# Mutating a nanobody against a transmembrane efflux protein

The target is a transmembrane efflux protein from Actinomycetes, possibly just one domain of it.

Target sequence: MLRGTVRARGGRPVEDARVTLLDAAGNVVDSLTTEADGSFRFVDLSSGEYTVIAAGYPPVATVLQVAGGGRTERDLLLGHED

Starting nanobody: QVQLVESGGGLVQAEGSLRLSCLVSGDVTNIYLMGWYRQAPGKQREFVARIIIDGLIKYADSVRGRFTISKDNSKKTLYLQMGSLQPEDTAVYYCRLLTEIDYWGQGTQVTVSS

Here is the predicted structure of the unmutated complex.
Amino acid sequence: MLRGTVRARGGRPVEDARVTLLDAAGNVVDSLTTEADGSFRFVDLSSGEYTVIAAGYPPVATVLQVAGGGRTERDLLLGHED
Amino acid sequence: QVQLVESGGGLVQAEGSLRLSCLVSGDVTNIYLMGWYRQAPGKQREFVARIIIDGLIKYADSVRGRFTISKDNSKKTLYLQMGSLQPEDTAVYYCRLLTEIDYWGQGTQVTVSS
């Protein structure tokens, strides 16, 4: 499982932010929008390298490794102020 | 309307080089990924190289060290410099631009003769 929170530069959670998950080859594995508390969760992931992208102007991305069956937590900071 | 137009494909001898170009026409924002993929006859399309936001680059193992992906934002063009080409590199090469919408070009044929 990969989960985290999308936050603006001031640290406030961002509701309804689009989060897109890519595998190592750039395939879209899943896409969703954050909950009211800014949280997102992707489940049933194979182990491997993934890229998490939060939409924005500009969008923000991070690359991370997911262990099979483990939890990975990542906060995303949008590229502009609240 | 966004369109991707590939060019630069053709026939080349083994050990030769080609440079593919992909011109992005139209206005596009929120680019997540720009990449190159290829499909040989009778095979599944496979990943070749991509650039994520902020310039993070990855290559497929089969092309690492021989191919170079780059972009020129002022020309709205994605490039693939292909060196040390081998017959197994023969395929249709596709440009991809991922935003909220997943755009693909029509493909350009690369044929490497032995």
């Amino acid at each position: 499982m990969l989960r985290g929170t999308v936050r603006a530069r001031g640290g406030r959670p961002v509701e309804d932010a689009r989060v897109t998950l890519l595998d190592a080859a750039g395939n879209v594995v899943d896409s969703l929008t954050t909950e009211a508390d800014g949280s997102f969760r992707f489940v049933d992931l194979s182990s491997g390298e993934y890229t998490v992208i939060a939409a924005g102007y500009p969008p923000v991305a991070t690359v991370l490794q997911v262990a099979g069956g483990g939890r990975t937590e990542r906060d995303l900071l949008l590229g502009h102020e609240d | 309307q966004v369109q991707l137009v590939e060019s630069g494909g053709g026939l080349v001898q083994a050990e030769g080089s080609l440079r593919l170009s992909c011109l992005v026409s139209g206005d596009v924002t929120n680019i997540y990924l720009m990449g190159w993929y290829r499909q040989a006859p009778g095979k599944q399309r496979e990943f070749v190289a991509r650039i994520i936001i902020d310039g993070l680059i990855k290559y497929a193992d089969s092309v690492r060290g021989r191919f170079t992906i780059s972009k020129d934002n002022s020309k709205k063009t994605l490039y693939l410099q292909m060196g040390s080409l081998q017959p197994e590199d023969t395929a249709v090469y596709y440009c991809r631009l991922l935003t909220e919408i997943d755009y693909w070009g029509q493909g350009t044929q690369v044929t490497v003769s032995s």

The target site spans strands (including Thr20, Leu22, Glu49, Thr51, Ile53 and Val60 to Val63) and loops (Ala24 to Asn27, and the stretch around Tyr57 and Pro59). All structures and outcomes here are a model's predictions, unverified by measurement.

Numbering is sequential along each chain, and residues belong to the binder unless marked as the target's. Each mutant is made from, and compared with, the best design so far. Only improvements carry forward.

## Leu33→Ile and Arg96→Lys

Q: Leu33 in CDR1 grazes target Leu22 and Gly26; Arg96 in CDR3 hydrogen-bonds to that glycine's backbone. Does predicted binding rise after these mutations?

A: No, it falls sharply, and no reliable pose emerges. Lysine may not reproduce arginine's hydrogen bonding, though either mutation could be responsible.

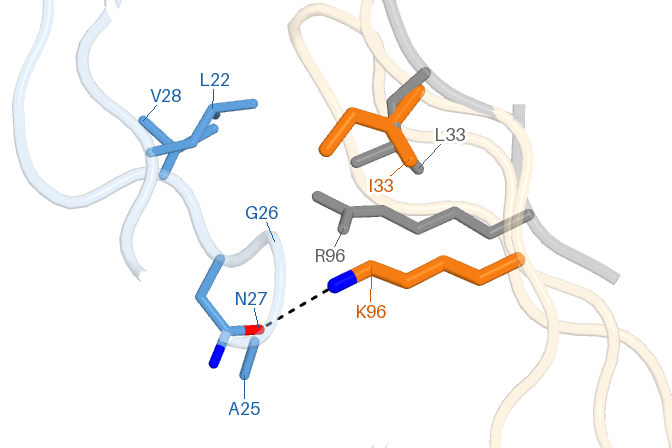
Arg96→Lys and Leu33→Ile near target Leu22 and Gly26, with old side chains gray, new ones orange and target residues blue. Dashes in these pictures mark polar contacts in a single prediction; the text goes by what most predictions agree on, which may be fewer bonds.

## Thr29→Ile and Leu56→Asn

Q: Thr29 in CDR1 brushes target Tyr57, and Leu56 in CDR2 brushes target Val63. What do these mutations do to binding?

A: They enhance predicted binding, and both carry forward. Each light touch becomes packing, and Ile52 also reaches target Val63. Nonpolar isoleucine plausibly suits the tyrosine ring, but its contribution is not isolated.

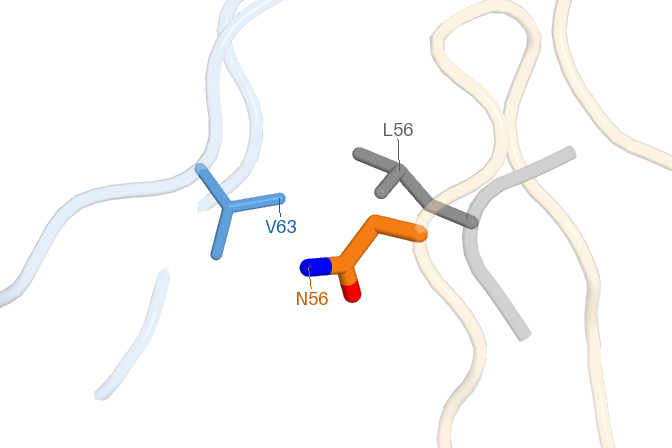
Leu56→Asn beside target Val63.

## Asn30→Leu and Arg50→Asn

Q: Asn30 rests against target Tyr57 and Pro59; Arg50 forms a salt bridge with target Glu49. Is this pair harmful or helpful?

A: Harmful, the model suggests. Leu30 keeps only target Pro59, Asn50 hydrogen-bonds to target Ala25's backbone, and Asp54 meets target Ala61. Packing lost elsewhere, by Tyr32 on target Pro59 and CDR2 on target Val63, may explain the decline.

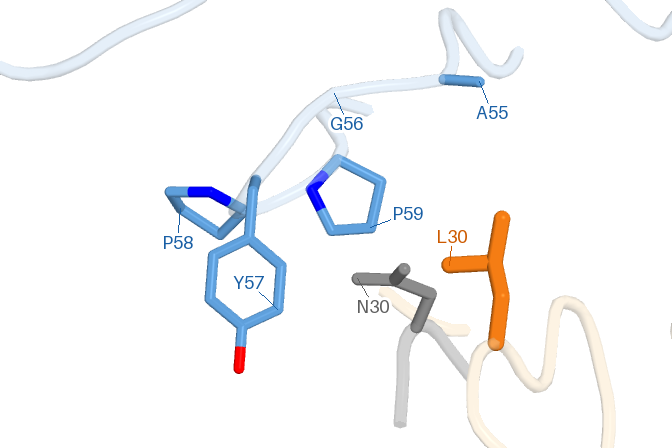
Asn30→Leu near target Tyr57 and Pro59.

## Leu33→Val and Lys58→Arg

Q: Leu33 skims target Leu22 and Gly26; Lys58 lies against target Ala24. With these mutations, would the nanobody be a poorer binder?

A: Yes, a poorer one in the prediction. Arg58 adds a salt bridge to target Glu49, but Val33 grazes only target Leu22 and Ile52 leaves target Val63. The lost packing may outweigh the charge pairing.

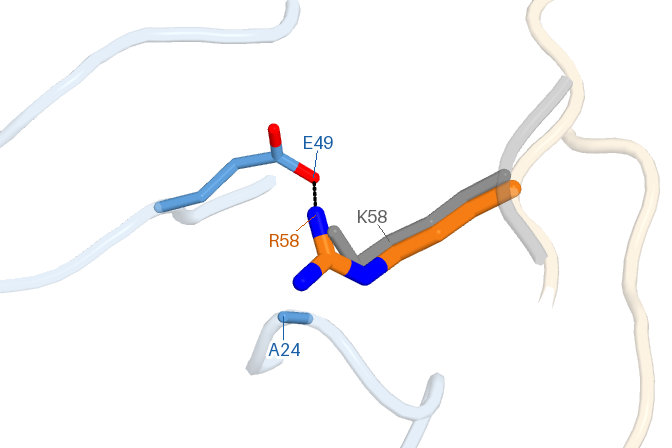
Lys58→Arg beside target Ala24 and Glu49.

## Leu33→Tyr and Asp54→His

Q: Leu33 lightly touches target Leu22 and Gly26, as Asp54 does target Ala61 to Val63. Do these mutations leave binding unchanged?

A: No, predicted binding goes down. Both new residues pack more closely, and His54 hydrogen-bonds to target Ala61's backbone, while Ile52 loses target Val63. These mostly added contacts do not explain the decline.

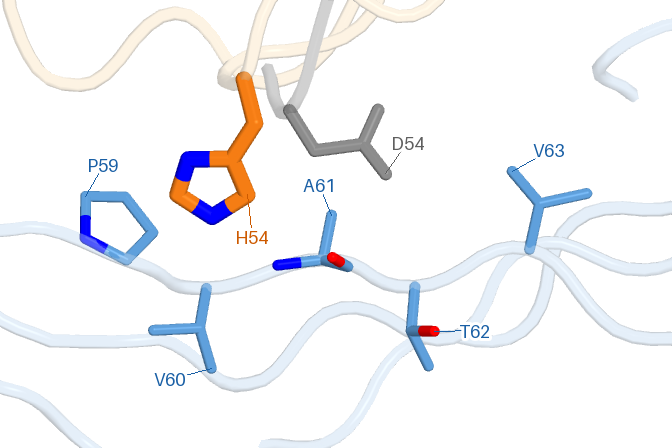
Asp54→His near target Val60 and Ala61.

## Ile29→Val and Arg96→Ser

Q: Ile29 leans on target Tyr57; Arg96 bonds to target Gly26's backbone. Is this mutant better, worse or equivalent?

A: A far worse predicted binder, with no dependable placement. Serine is probably too short to replace arginine's bond, although valine may contribute.

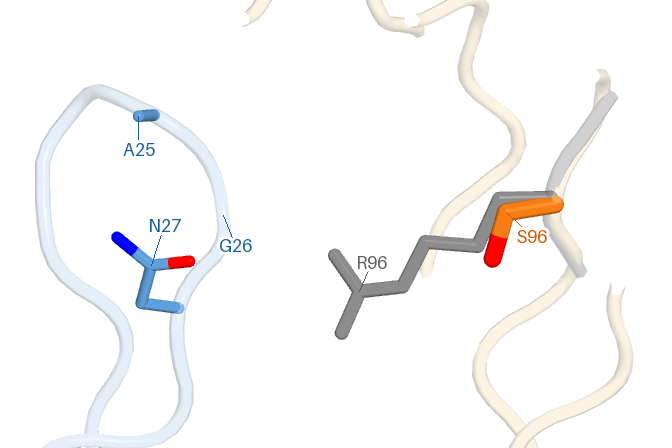
Arg96→Ser, laid onto the earlier design's pose, near target Ala25 to Asn27.

## Ile29→Phe and Arg50→Leu

Q: Ile29 contacts target Tyr57, and Arg50 pairs with target Glu49. Does binding rise after these mutations?

A: No, predicted binding stays roughly flat. Phe29 finds no steady partner, Leu50 only grazes target Ala24 to Gly26, and CDR2 loses packing on target Thr51 and Val63. The contacts do not explain this tolerance.

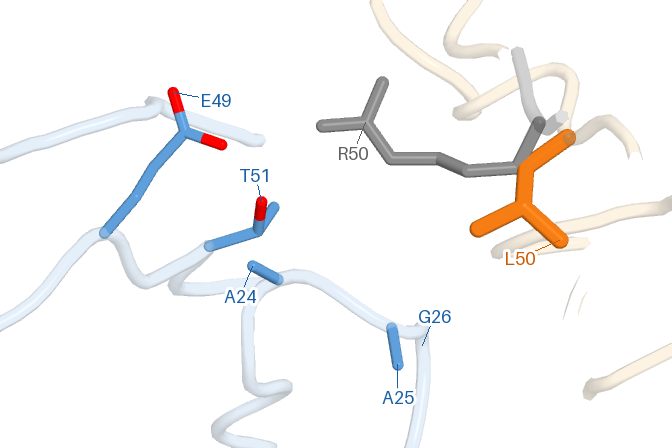
Arg50→Leu near target Ala25 and Glu49.

## Tyr32→Trp and Ile53→Val

Q: Tyr32 covers target Ile53 and Pro59; the binder's own Ile53 meets target Pro59 and Ala61. How do these mutations affect binding?

A: They enhance computed binding, and both are kept. Both positions retain their partners, and Trp32 extends to target Thr20, though Ile52 leaves target Val63. The larger ring may cover this mostly nonpolar patch better.

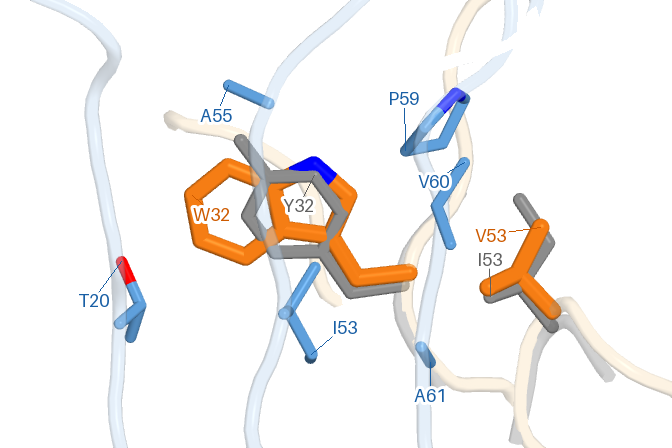
Tyr32→Trp and Ile53→Val against target Thr20, Ile53, Pro59 and Ala61.

## Asn30→Val and Trp32→Ile

Q: Asn30 touches target Tyr57 and Pro59; Trp32 spans target Thr20, Ile53 and Pro59. Are these mutations harmful or helpful?

A: Very harmful, by prediction. Val30 keeps its partners, but Ile32 reaches only target Ile53, and CDR2 loses packing on target Thr51, Ala61 and Val63. Removing the broad ring may unsettle the interface.

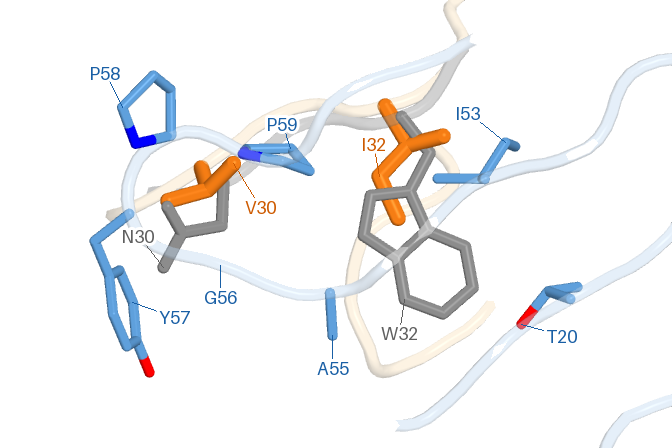
Asn30→Val and Trp32→Ile near target Ile53, Tyr57 and Pro59.

## Trp32→Ala and Lys58→His

Q: Trp32 covers that same patch; Lys58 touches target Ala24 and forms a salt bridge with target Glu49. Would these mutations make a poorer binder?

A: Yes, a much poorer one in the model, without a credible pose. Alanine cannot fill the ring's space and histidine is mostly uncharged, so both could contribute.

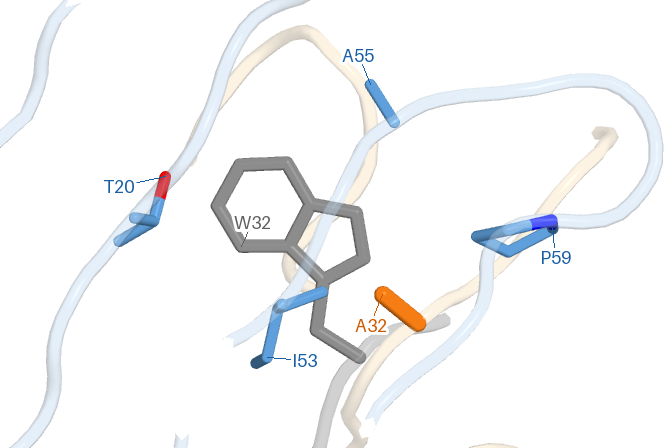
Trp32→Ala near target Thr20, Ile53 and Pro59.

## Ile29→Ser and Asn56→Pro

Q: Ile29 sits against target Tyr57, and Asn56 against target Val63. Does this pair leave binding unchanged?

A: No, modelled binding goes down. Pro56 retains its partner, but Ser29 has no stable contact and Lys58 leaves target Ala24. Lost packing or proline's backbone constraint may be the cause.

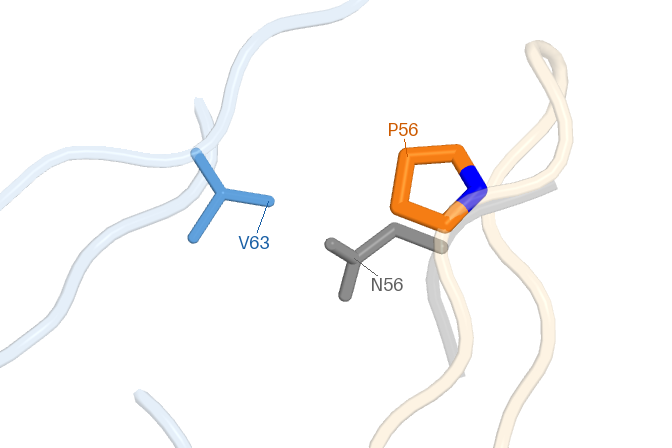
Asn56→Pro beside target Val63.

## Ile29→Arg and Arg96→Tyr

Q: Ile29 meets target Tyr57; Arg96 bonds to target Gly26. Is this binder better, worse or equivalent?

A: Far worse in the prediction, with no convincing complex. Tyrosine probably cannot mimic arginine's flexible reach to the backbone, and the new charge at 29 may also matter.

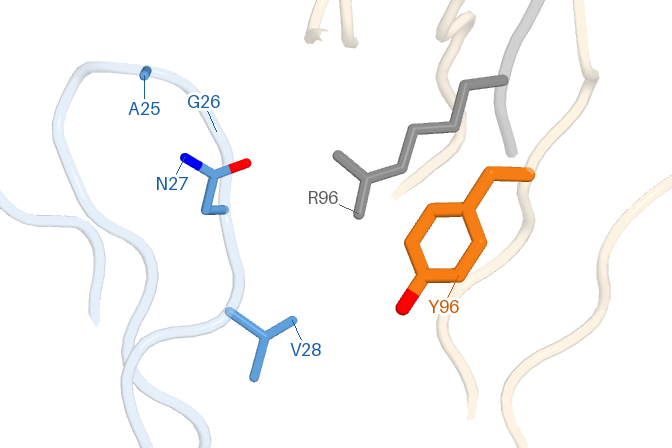
Arg96→Tyr near target Ala25 to Val28.

## Arg96→Ile and Leu98→Met

Q: In CDR3, Arg96 bonds to target Gly26 and Leu98 rests on target Leu22. Does binding rise after these mutations?

A: No, predicted binding falls steeply, leaving the pose uncertain. Isoleucine's side chain cannot hydrogen-bond. Every mutant lacking Arg96 fares similarly, implicating it, although none changes it alone.

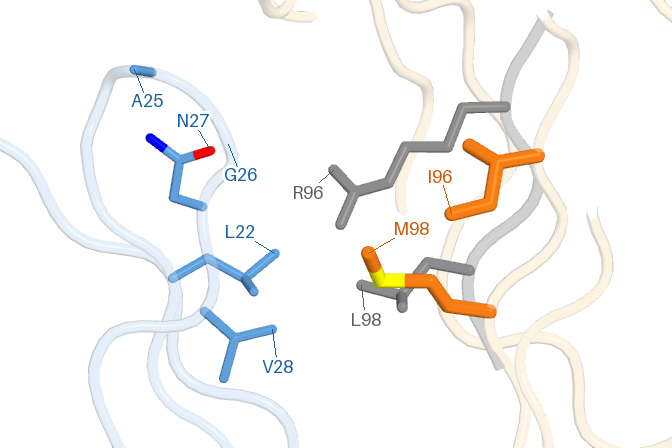
Leu98→Met and Arg96→Ile near target Leu22 and Gly26.

## Asn30→Phe and Ile52→Met

Q: Asn30 contacts target Tyr57 and Pro59; Ile52 contacts target Thr51. What do these mutations do to binding?

A: They greatly impair predicted binding. Phe30 adds target Pro58, and Met52 adds target Leu22 and Ile53, so contacts alone offer no explanation. The new side chains may crowd the interface.

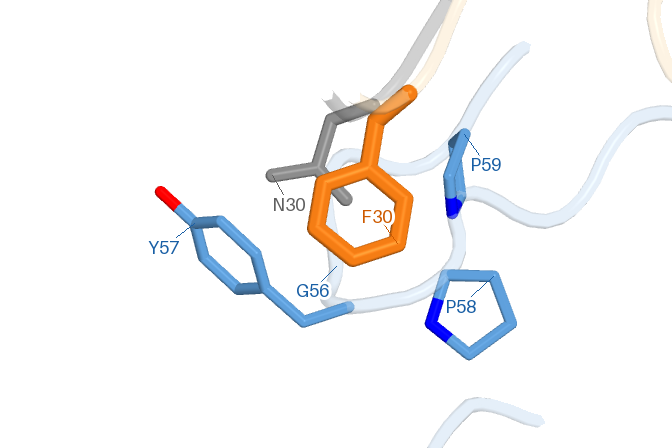
Asn30→Phe near target Gly56 to Pro59.

## Val53→Ser and Lys58→Tyr

Q: Val53 lies on target Pro59 and Ala61; Lys58 engages target Ala24 and Glu49. Is this pair harmful or helpful?

A: Very harmful, according to the model, which cannot place the nanobody reliably. Losing nonpolar packing, a complementary charge or both is the likely cost.

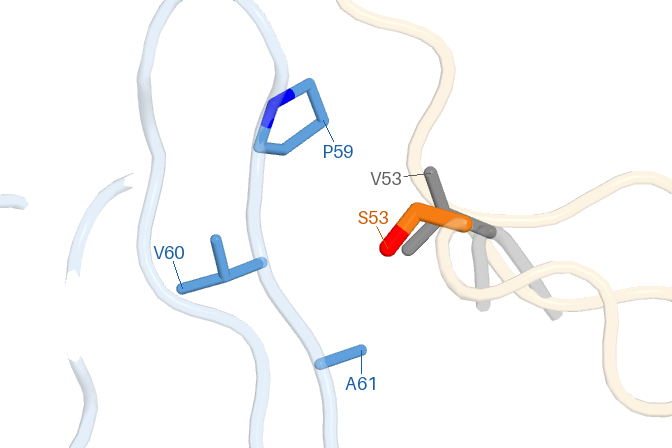
Val53→Ser near target Pro59 to Ala61.

## Ile31→Thr and Asp54→Phe

Q: Ile31 grazes target Pro59; Asp54 grazes target Ala61 and Thr62. Suppose both are mutated: is the binder poorer?

A: Yes, it is expected to be. Thr31 keeps the light touch and Phe54 settles against target Ala61, leaving the decline unexplained by contacts.

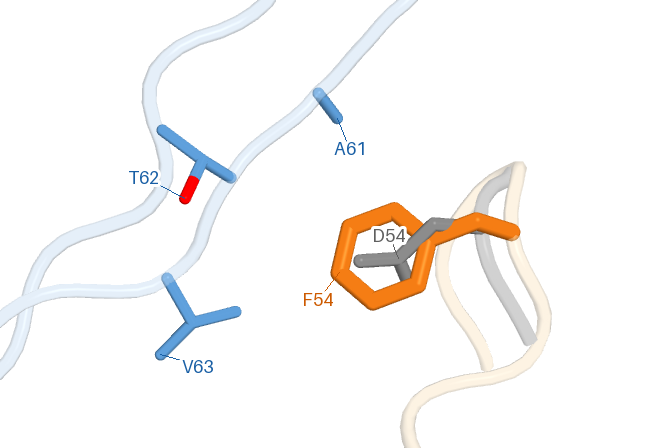
Asp54→Phe near target Ala61 to Val63.

## Asn30→Gly and Asp54→Asn

Q: Asn30 rests on target Tyr57 and Pro59; Asp54 skims target Ala61 and Thr62. Do these mutations leave binding unchanged?

A: No, predicted binding goes up, and both carry forward. Gly30 only brushes the target loop, while Asn54 hydrogen-bonds to target Ala61's backbone. Glycine may ease the fit, and asparagine may help by offering a donor that aspartate lacks.

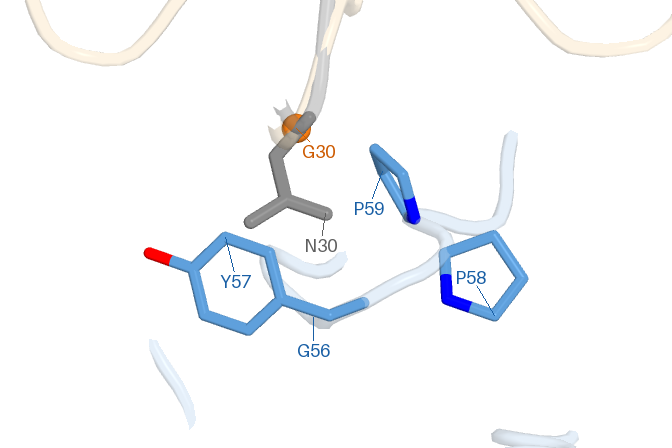
Asn30→Gly near target Gly56 to Pro59.

## Ile29→Ala and Asn54→Leu

Q: Ile29 leans on target Tyr57; Asn54 bonds to target Ala61. Is this mutant better, worse or equivalent?

A: A far worse predicted binder. Ala29 still meets target Tyr57, but Leu54 only grazes target Ala61. The missing hydrogen bond is a plausible cause, perhaps alongside alanine's smaller surface.

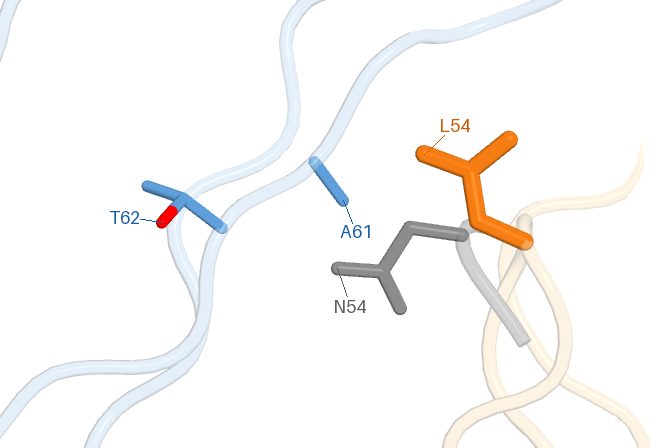
Asn54→Leu near target Ala61 and Thr62.

## The overall best design

The best design carries Thr29→Ile, Asn30→Gly, Tyr32→Trp, Ile53→Val, Asp54→Asn and Leu56→Asn, and is predicted to be far better than the start.

Final sequence: QVQLVESGGGLVQAEGSLRLSCLVSGDVIGIWLMGWYRQAPGKQREFVARIIVNGNIKYADSVRGRFTISKDNSKKTLYLQMGSLQPEDTAVYYCRLLTEIDYWGQGTQVTVSS

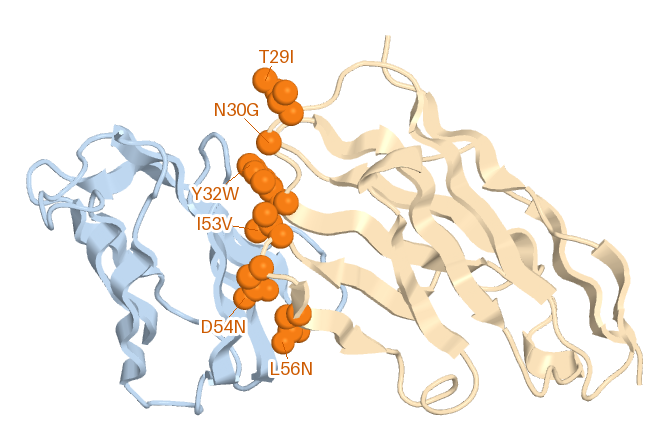
The final complex, with the target pale blue, the binder pale orange and mutated side chains as orange spheres.

## What this target wants

The predictions favor broad packing: a large aromatic at 32 over target Thr20, Ile53 and Pro59, supported by aliphatic Ile29, Ile52, Val53 and Leu98, with Phe47 on target Ala25 and Asn56 on target Val63. They also favor hydrogen bonds to the target's backbone, from Arg96 to target Gly26, Asn54 to target Ala61 and Tyr37 to target Ala25. Lys58 and Arg50 complement target Glu49, though Arg50 appears more replaceable.

Because the mutations come in pairs, these individual preferences remain inferences. The predictions discourage replacing Arg96, Lys58 or Leu33, shrinking Trp32, and putting hydrophobic bulk at 30 or 54, even when it adds contacts.